Client: The site mixes greasy side chains with charged ones and an exposed strand edge. How does a binder cover the grease while satisfying the polar groups?

Consultant: That is the problem posed by the MTTase N-terminal domain of tRNA-2-methylthio-N(6)-dimethylallyladenosine synthase from Chlorobium chlorochromatii. The structures and binding changes here are computed predictions, not observations.

Client: The target sequence is DAFYIHTFGCQMNQADSGIMTAILQNEGYVAASNEADAGIVLLNTCAVREHATERVGHLLQHLHGRKKRSKGRLLVGVTGCIPQYEREVLFKNYPVVDFLAGPDTYRSLPLLIKQVQQ

The starting nanobody is EVQLVESGGGLVQPGGSLRLSCAASGFTFRNYVMAWFRQAPGKEREGVSGILAGSPVTYYADSVKGRFTISSDNAKNTVYLQMNSLRPEDTAVYYCARTDGRIYLDLAPDGYDYWGKGTLVTVSS

Structure prediction before any mutation:
């Protein structure tokens, strides 16, 4: 399956996106050159509110439409160090999100993706 | 009511092994993220390992990788932590925790809603 990572925020998030890419590619996943070609989309962010929230929220609504058009084939995860309150708001407002993963759990992403796809 | 009861703690020499158990009741075990945390005196509670119950999806803190193994048994509603090659710095009260039923893979404690009372592990000569 092809994946795409949207990266928001600082240099640490950019480095983490590189790590996640390497982990997924090592397990046979293919990085898509654009999001529209990916069946697995990850949003790597540490903030959901303020200006980053508007971009993240807009993207999640776009992905919601994609998931409905694909009859649920699209898998969406949010990664990063998101505070607990923002995680609750995220799941409540954006049913498109299938899972969250914190920075120290990225090595588990391939198995998590496989488990959620079942 | 959700209950998490830890057992299996004790005194062990460095290099030894212990197996912790967390018996869960009051909910359907499958599809919850369950985790072990620990807290040494004077330190903040830290994540040790977690599992999406009933699946092979597990994760570990760097300090315990290769030494600790988390597993679950859905028939017994129980999560286990096998701790090998124990070191004095593993001395802590170990807590079992459960998320609110969403898939959160995280070592931070603030994503976990239910906690056991803990079991003490002492690694000392």
């Amino acid at each position: 399956d092809a994946f795409y990572i949207h990266t928001f925020g600082c240099q640490m998030n950019q480095a983490d996106s590189g790590i996640m890419t390497a982990i997924l590619q090592n397990e046979g996943y293919v990085a898509a050159s654009n999001e529209a070609d990916a069946g697995i989309v990850l949003l790597n962010t540490c903030a959901v509110r303020e200006h980053a929230t508007e971009r993240v929220g807009h993207l999640l609504q776009h992905l919601h439409g994609r998931k409905k058009r694909s009859k649920g084939r699209l898998l969406v995860g949010v990664t990063g160090c998101i505070p607990q309150y923002e995680r609750e708001v995220l799941f409540k407002n954006y049913p498109v999100v299938d899972f969250l993963a914190g920075p120290d759990t990225y090595r588990s992403l391939p198995l998590l993706i496989k488990q959620v796809q079942q | 009511e959700v209950q998490l009861v830890e057992s299996g703690g004790g005194l062990v020499q460095p290099g030894g092994s212990l197996r912790l158990s967390c018996a869960a009741s009051g909910f359907t075990f499958r599809n919850y993220v369950m985790a072990w945390f620990r807290q040494a005196p004077g330190k903040e509670r830290e994540g040790v390992s977690g599992i999406l119950a009933g699946s092979p999806v597990t994760y570990y803190a760097d300090s315990v990788k290769g030494r600790f193994t988390i597993s679950s048994d859905n028939a017994k509603n129980t999560v286990y932590l096998q701790m090998n090659s124990l070191r004095p710095e593993d001395t802590a009260v170990y807590y079992c925790a459960r998320t609110d039923g969403r898939i959160y893979l995280d070592l931070a404690p603030d994503g976990y809603d239910y906690w056991g009372k803990g079991t003490l592990v002492t690694v000392s000569s």

Consultant: Numbering is sequential along each chain, with no antibody scheme, and replacements are always in the binder. Its CDR3 pairs backbones with target Leu100 and Gly102, while CDR2 lies against the helix bearing target Leu111, Leu112 and Gln115.

Client: Phe29Ser, Gly54Asn and Asp100Asn: good idea or bad?

Consultant: Neither; predicted binding holds steady, so the start remains the current lead. Positions 29 and 100 make no lasting contact before or after, and Asn54 in CDR2 only grazes target Gln115.

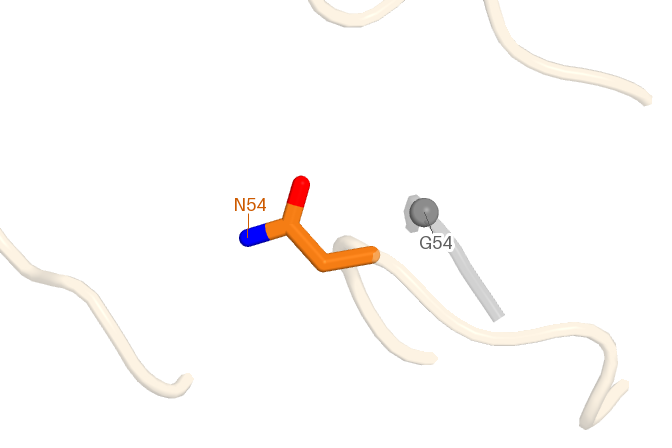
Gly54Asn, with no target residue near enough to draw; close-ups show old side chains gray, new ones orange and target residues blue. Each close-up shows one of several predicted models, with close polar atoms joined by dashes; only those that persist from model to model count as bonds in the text.

Client: Are Leu105Phe and Gly111Ser, both in CDR3, worth it?

Consultant: Probably not; predicted binding falls sharply. Phe105 keeps leucine's backbone bonds and its contact with target Thr105 and Leu112. Ser111 hydrogen-bonds to target Arg87, but binder Asp110 loses its salt bridge there. Ring bulk or that exchange could be responsible.

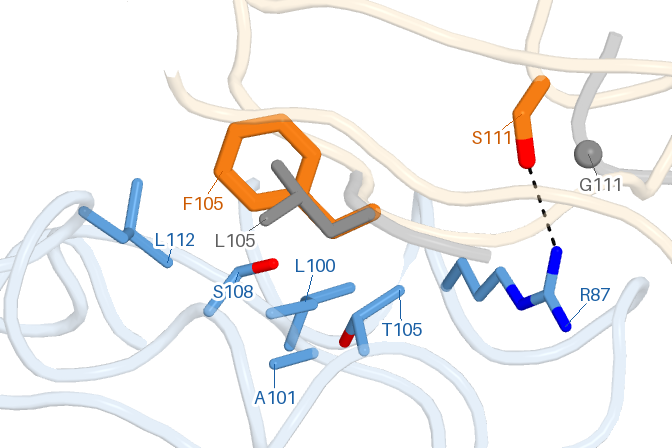
Leu105Phe and Gly111Ser, with target Arg87, Leu100, Thr105 and Leu112.

Client: Following Val57Gln, Arg102Tyr and Leu105Tyr, how does the binder compare?

Consultant: It is predicted to bind far worse, and cannot be placed reliably. Val57 and Leu105 normally both touch target Leu112, and Arg102 rests against target Phe91. Larger, more polar groups may suit that leucine poorly.

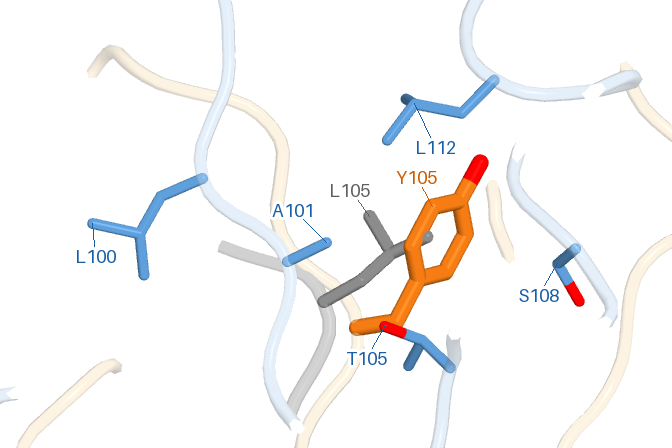
Leu105Tyr, with target Leu100, Thr105 and Leu112.

Client: Would Leu52Met, Ile103Phe and Leu105Gln bind less well than the current lead?

Consultant: Yes, far less well in the model, with no dependable pose. The original residues touch target Gln115, Phe99 and Leu112, respectively. Burying glutamine's amide beside a leucine is plausibly costly, though no single replacement is isolated.

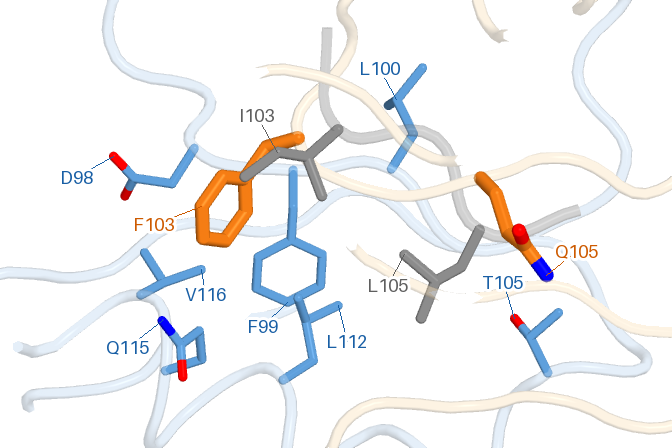
Leu105Gln and Ile103Phe laid onto the earlier pose, with target Phe99, Leu100 and Leu112.

Client: Is Leu52His with Ser55Tyr and Tyr59Arg an improvement?

Consultant: No, a large predicted step backward, leaving the docking uncertain. In the current lead, these CDR2 residues lie against target Gln115 and, for Tyr59, target Thr105. Swapping that ring for a charge may contribute.

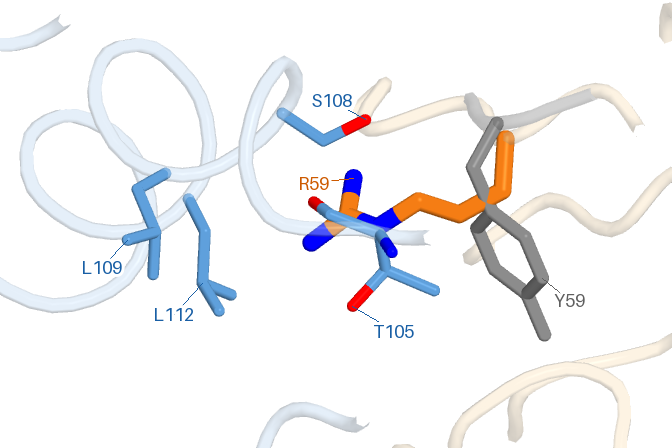
Tyr59Arg laid onto the earlier pose, with target Thr105, Ser108 and Leu112.

Client: Would Met34Thr and Tyr104Val raise or lower binding?

Consultant: Raise it, the model says, so both enter the current lead. Position 34 stays off the interface. Tyr104 touches target Arg87 and Leu100, whereas valine touches target Phe91 and Leu100. A compact hydrocarbon may fit that greasy patch better, even though binder Asp110 loses its bridge to target Arg87.

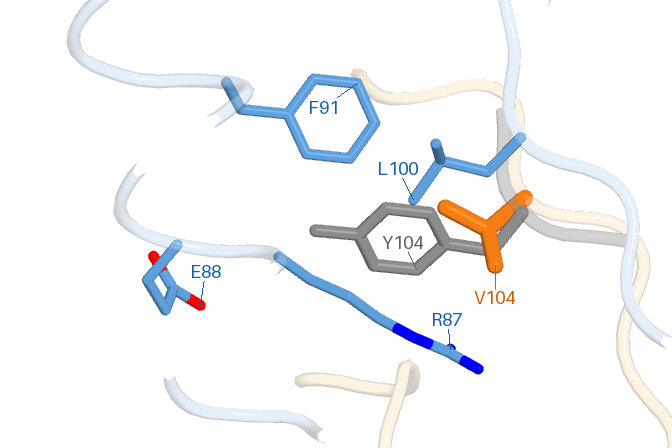
Tyr104Val, with target Arg87, Glu88, Phe91 and Leu100.

Client: Gly54Asn, Thr99Ile and Gly111Ala: good idea or bad?

Consultant: Bad; predicted binding drops steeply. Asn54 makes no lasting contact, while Ile99 and Ala111 in CDR3 brush target Arg87. Binder Asp62 gains a salt bridge to target Arg107, but binder Val57 leaves target Leu112 and Asp110 leaves target Gln84, suggesting a shifted fit.

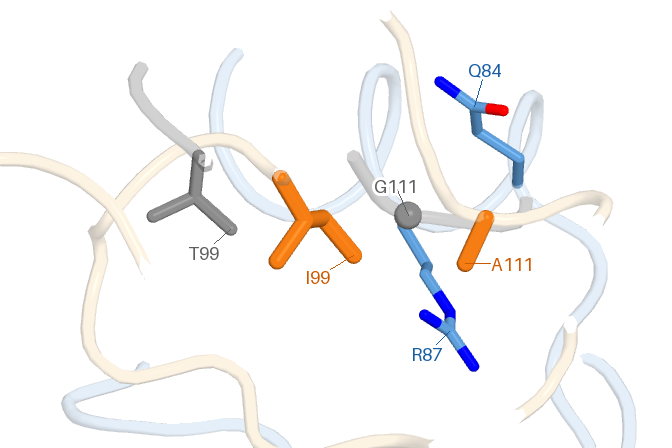
Gly111Ala and Thr99Ile, with target Gln84 and Arg87.

Client: Are Pro56Ser, Val57Ala and Asp113Asn worth trying?

Consultant: Probably not; a large loss is predicted. Valine nestles against target Leu111, Leu112 and Gln115, while alanine hardly reaches the leucines. Ser56 and Asn113 make only glancing contacts. Lost hydrophobic cover is a likely cause.

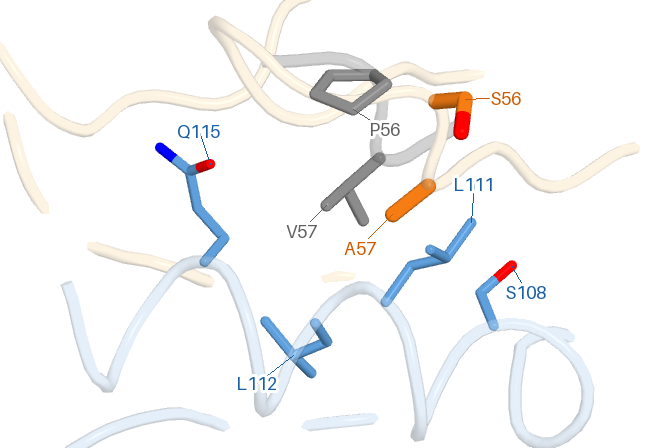
Val57Ala and Pro56Ser, with target Leu111, Leu112 and Gln115.

Client: How does the binder compare after Thr99Ile and Asp106Ser?

Consultant: Its predicted binding is much worse, with no trustworthy pose. Thr99 has no steady contact to lose. Serine gives up Asp106's salt bridge to target Arg87, but this trial cannot show whether that is the cause.

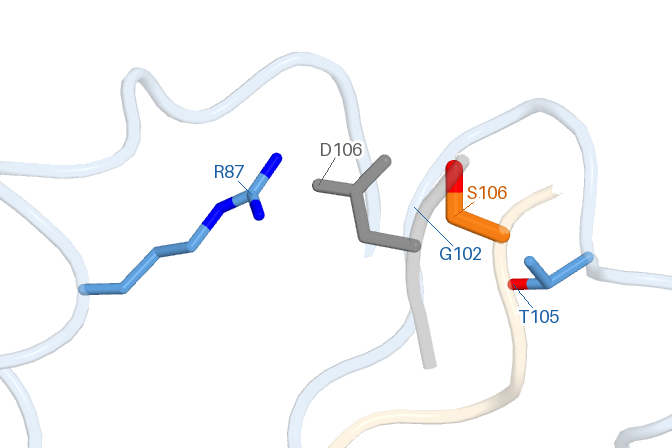
Asp106Ser, with target Arg87, Gly102 and Thr105.

Client: Would Val57Phe with Leu105Ser bind less well?

Consultant: Yes, much less well by prediction, and its placement is unresolved. Both original side chains cover target Leu112. Phenylalanine may crowd that surface, while serine may leave it bare.

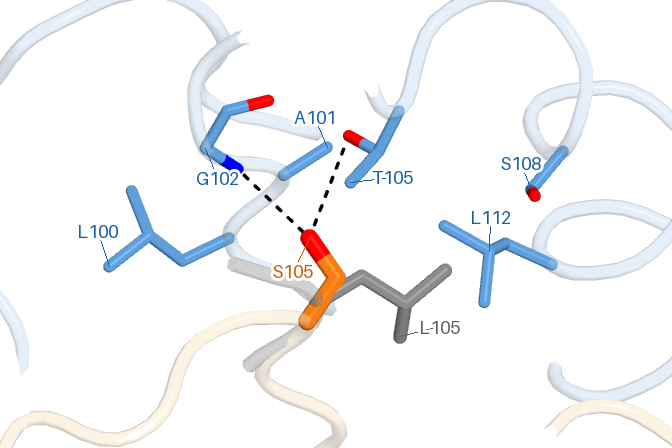
Leu105Ser, with target Leu100, Gly102, Thr105 and Leu112.

Client: Do Arg30Ser, Thr99Ile and Gly111Ala improve on the current lead?

Consultant: No, they are a big predicted setback, without a credible pose. Of the original residues, only Gly111 even skims the target, at Arg87, so contacts do not explain it.

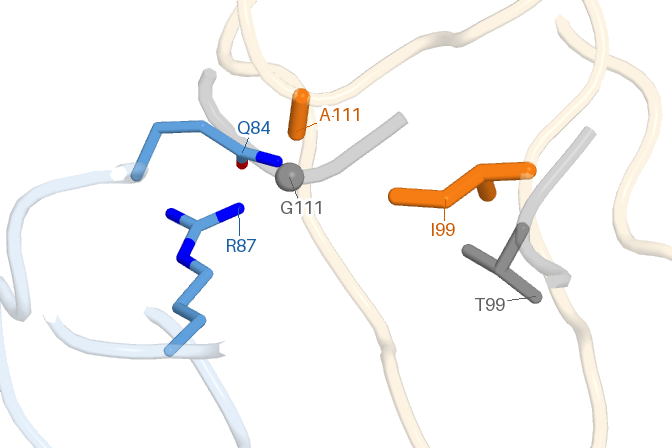
Gly111Ala and Thr99Ile, with target Gln84 and Arg87.

Client: Should Gly54Asn, Asp106Ser and Gly111Ala raise or lower binding?

Consultant: Raise it, most likely; the predicted gain puts all three in the current lead. Ser106 gives up the bridge to target Arg87, but binder Asp110 regains one. Binder Leu105 loses a hydrogen bond to target Thr105 and gains contact with target Ala101. Asn54 and Ala111 touch only lightly. Each replacement also appears in a losing trial, so the combination seems to matter.

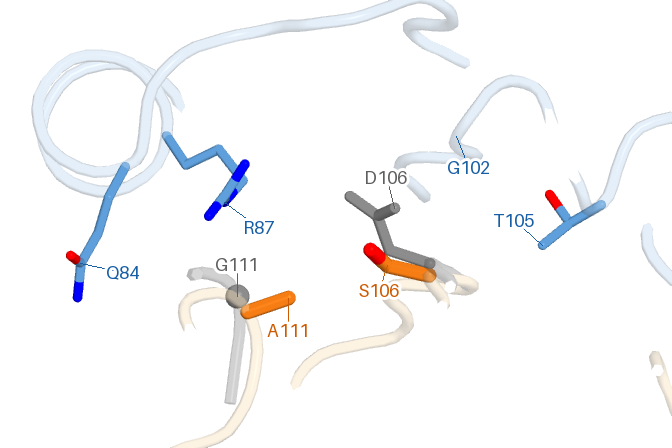
Asp106Ser and Gly111Ala, with target Gln84, Arg87, Gly102 and Thr105.

Client: Phe29Ser, Asn31Ile and Thr99Ile: good idea or bad?

Consultant: Good; predicted affinity rises, and all three join the current lead. The two CDR1 positions stay off the target, and Ile99 just brushes target Arg87. That arginine now meets binder Val104 and trades its salt bridge from binder Asp110 to Asp113. Given Ile99's earlier losses, an indirect, context-dependent effect on the loop seems plausible.

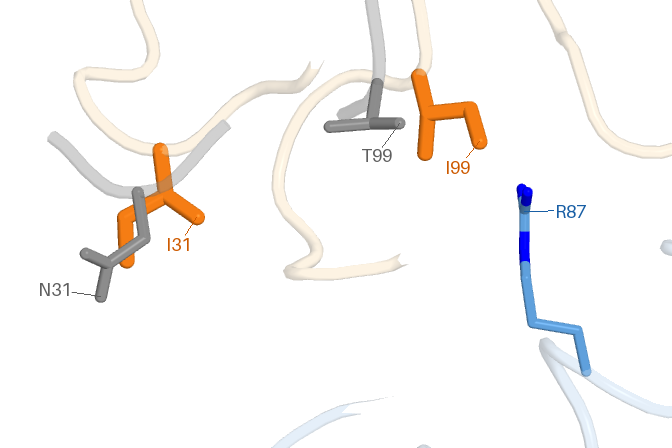
Thr99Ile and Asn31Ile, with target Arg87.

Client: Are Asp110Ala and Asp113Glu worth making?

Consultant: Not for binding; little change is expected, so the current lead stays. Ala110 gains a backbone bond to target Gln84. Glu113 keeps the bridge to target Arg87, but loses aspartate's hydrogen bond to Gln84 and nears the like-charged target Glu88. These effects may cancel.

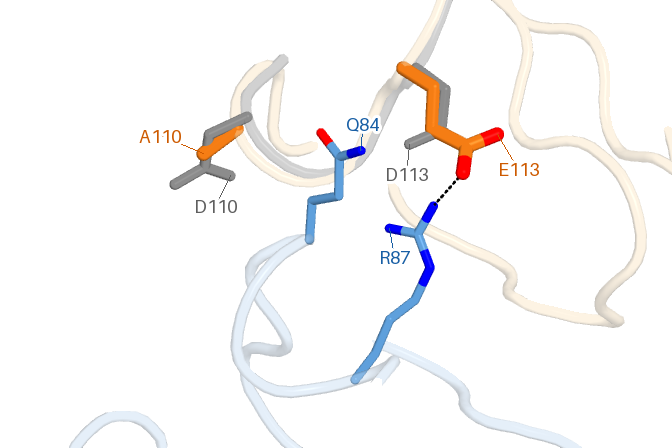
Asp113Glu and Asp110Ala, with target Gln84 and Arg87.

Client: Following Arg102Ser, Leu105Pro and Asp113Phe, how does it compare?

Consultant: Predicted binding is far weaker, and no convincing pose emerges. The replacements remove salt bridges to target Glu88 and Arg87. Proline also lacks the backbone NH used in strand pairing, so several losses could contribute.

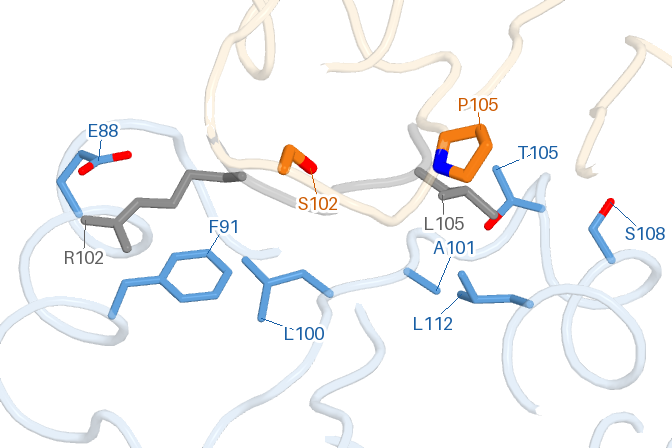
Leu105Pro and Arg102Ser laid onto the earlier pose, with target Glu88, Phe91, Leu100 and Leu112.

Client: Would Thr58Asn, Tyr59Ser and Asp110His bind less well?

Consultant: Yes, far less well in the model, with the docking in doubt. Thr58's backbone bonds to target Ser108, Tyr59 covers target Thr105, and Asp110 only skims target Gln84. Losing the ring is a reasonable suspect, though unproven.

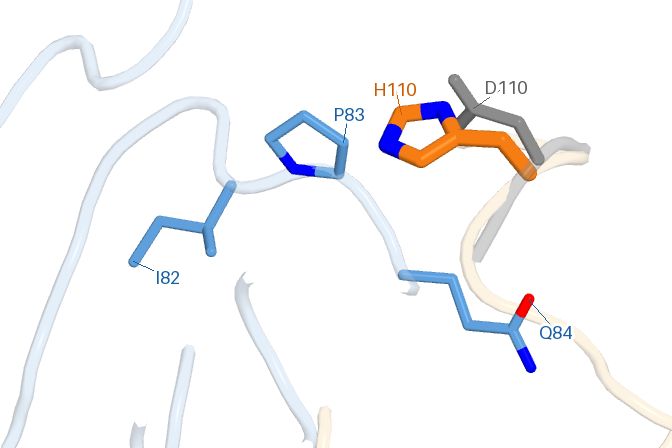
Asp110His laid onto the earlier pose, with target Ile82, Pro83 and Gln84.

Client: Which design is best overall?

Consultant: The one carrying Phe29Ser, Asn31Ile, Met34Thr, Gly54Asn, Thr99Ile, Tyr104Val, Asp106Ser and Gly111Ala. It is predicted to bind far better than the start, with a confidently modelled interface.

Its sequence is EVQLVESGGGLVQPGGSLRLSCAASGFTSRIYVTAWFRQAPGKEREGVSGILANSPVTYYADSVKGRFTISSDNAKNTVYLQMNSLRPEDTAVYYCARIDGRIVLSLAPDAYDYWGKGTLVTVSS

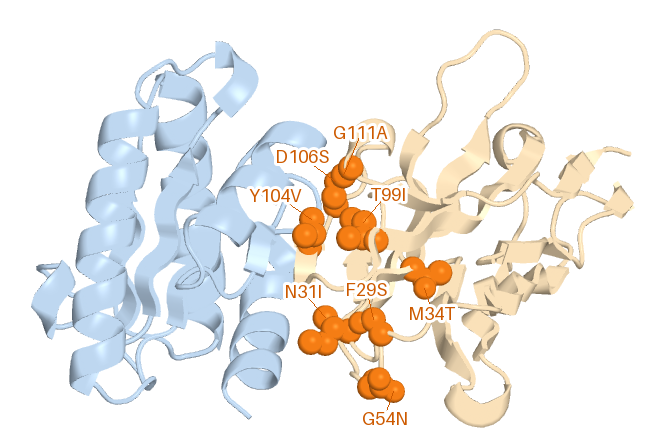
The final complex, target pale blue and binder pale orange, with side chains that differ from the start as orange spheres.

Client: So what does this target want?

Consultant: The predictions favor backbone pairing from binder Ile103 and Leu105 to the target's Leu100–Gly102 edge, surrounded by modest aliphatic side chains. Binder Ile103 covers target Phe99, Val104 covers target Phe91 and Leu100, and Val57 and Leu105 share target Leu112. Binder Tyr59 keeps its ring against target Thr105.

At the rim, they favor a positive binder residue, Arg102, by target Glu88, and an acidic partner for target Arg87, here binder Asp113, though that partner's position can shift.

Avoid bulky, tiny or polar substitutes at binder positions 57 and 105, and proline in the paired strand. Every variant altering either position fares far worse in the model, although always alongside other replacements. Judge peripheral replacements in combination, since the same one can accompany a predicted gain or a loss.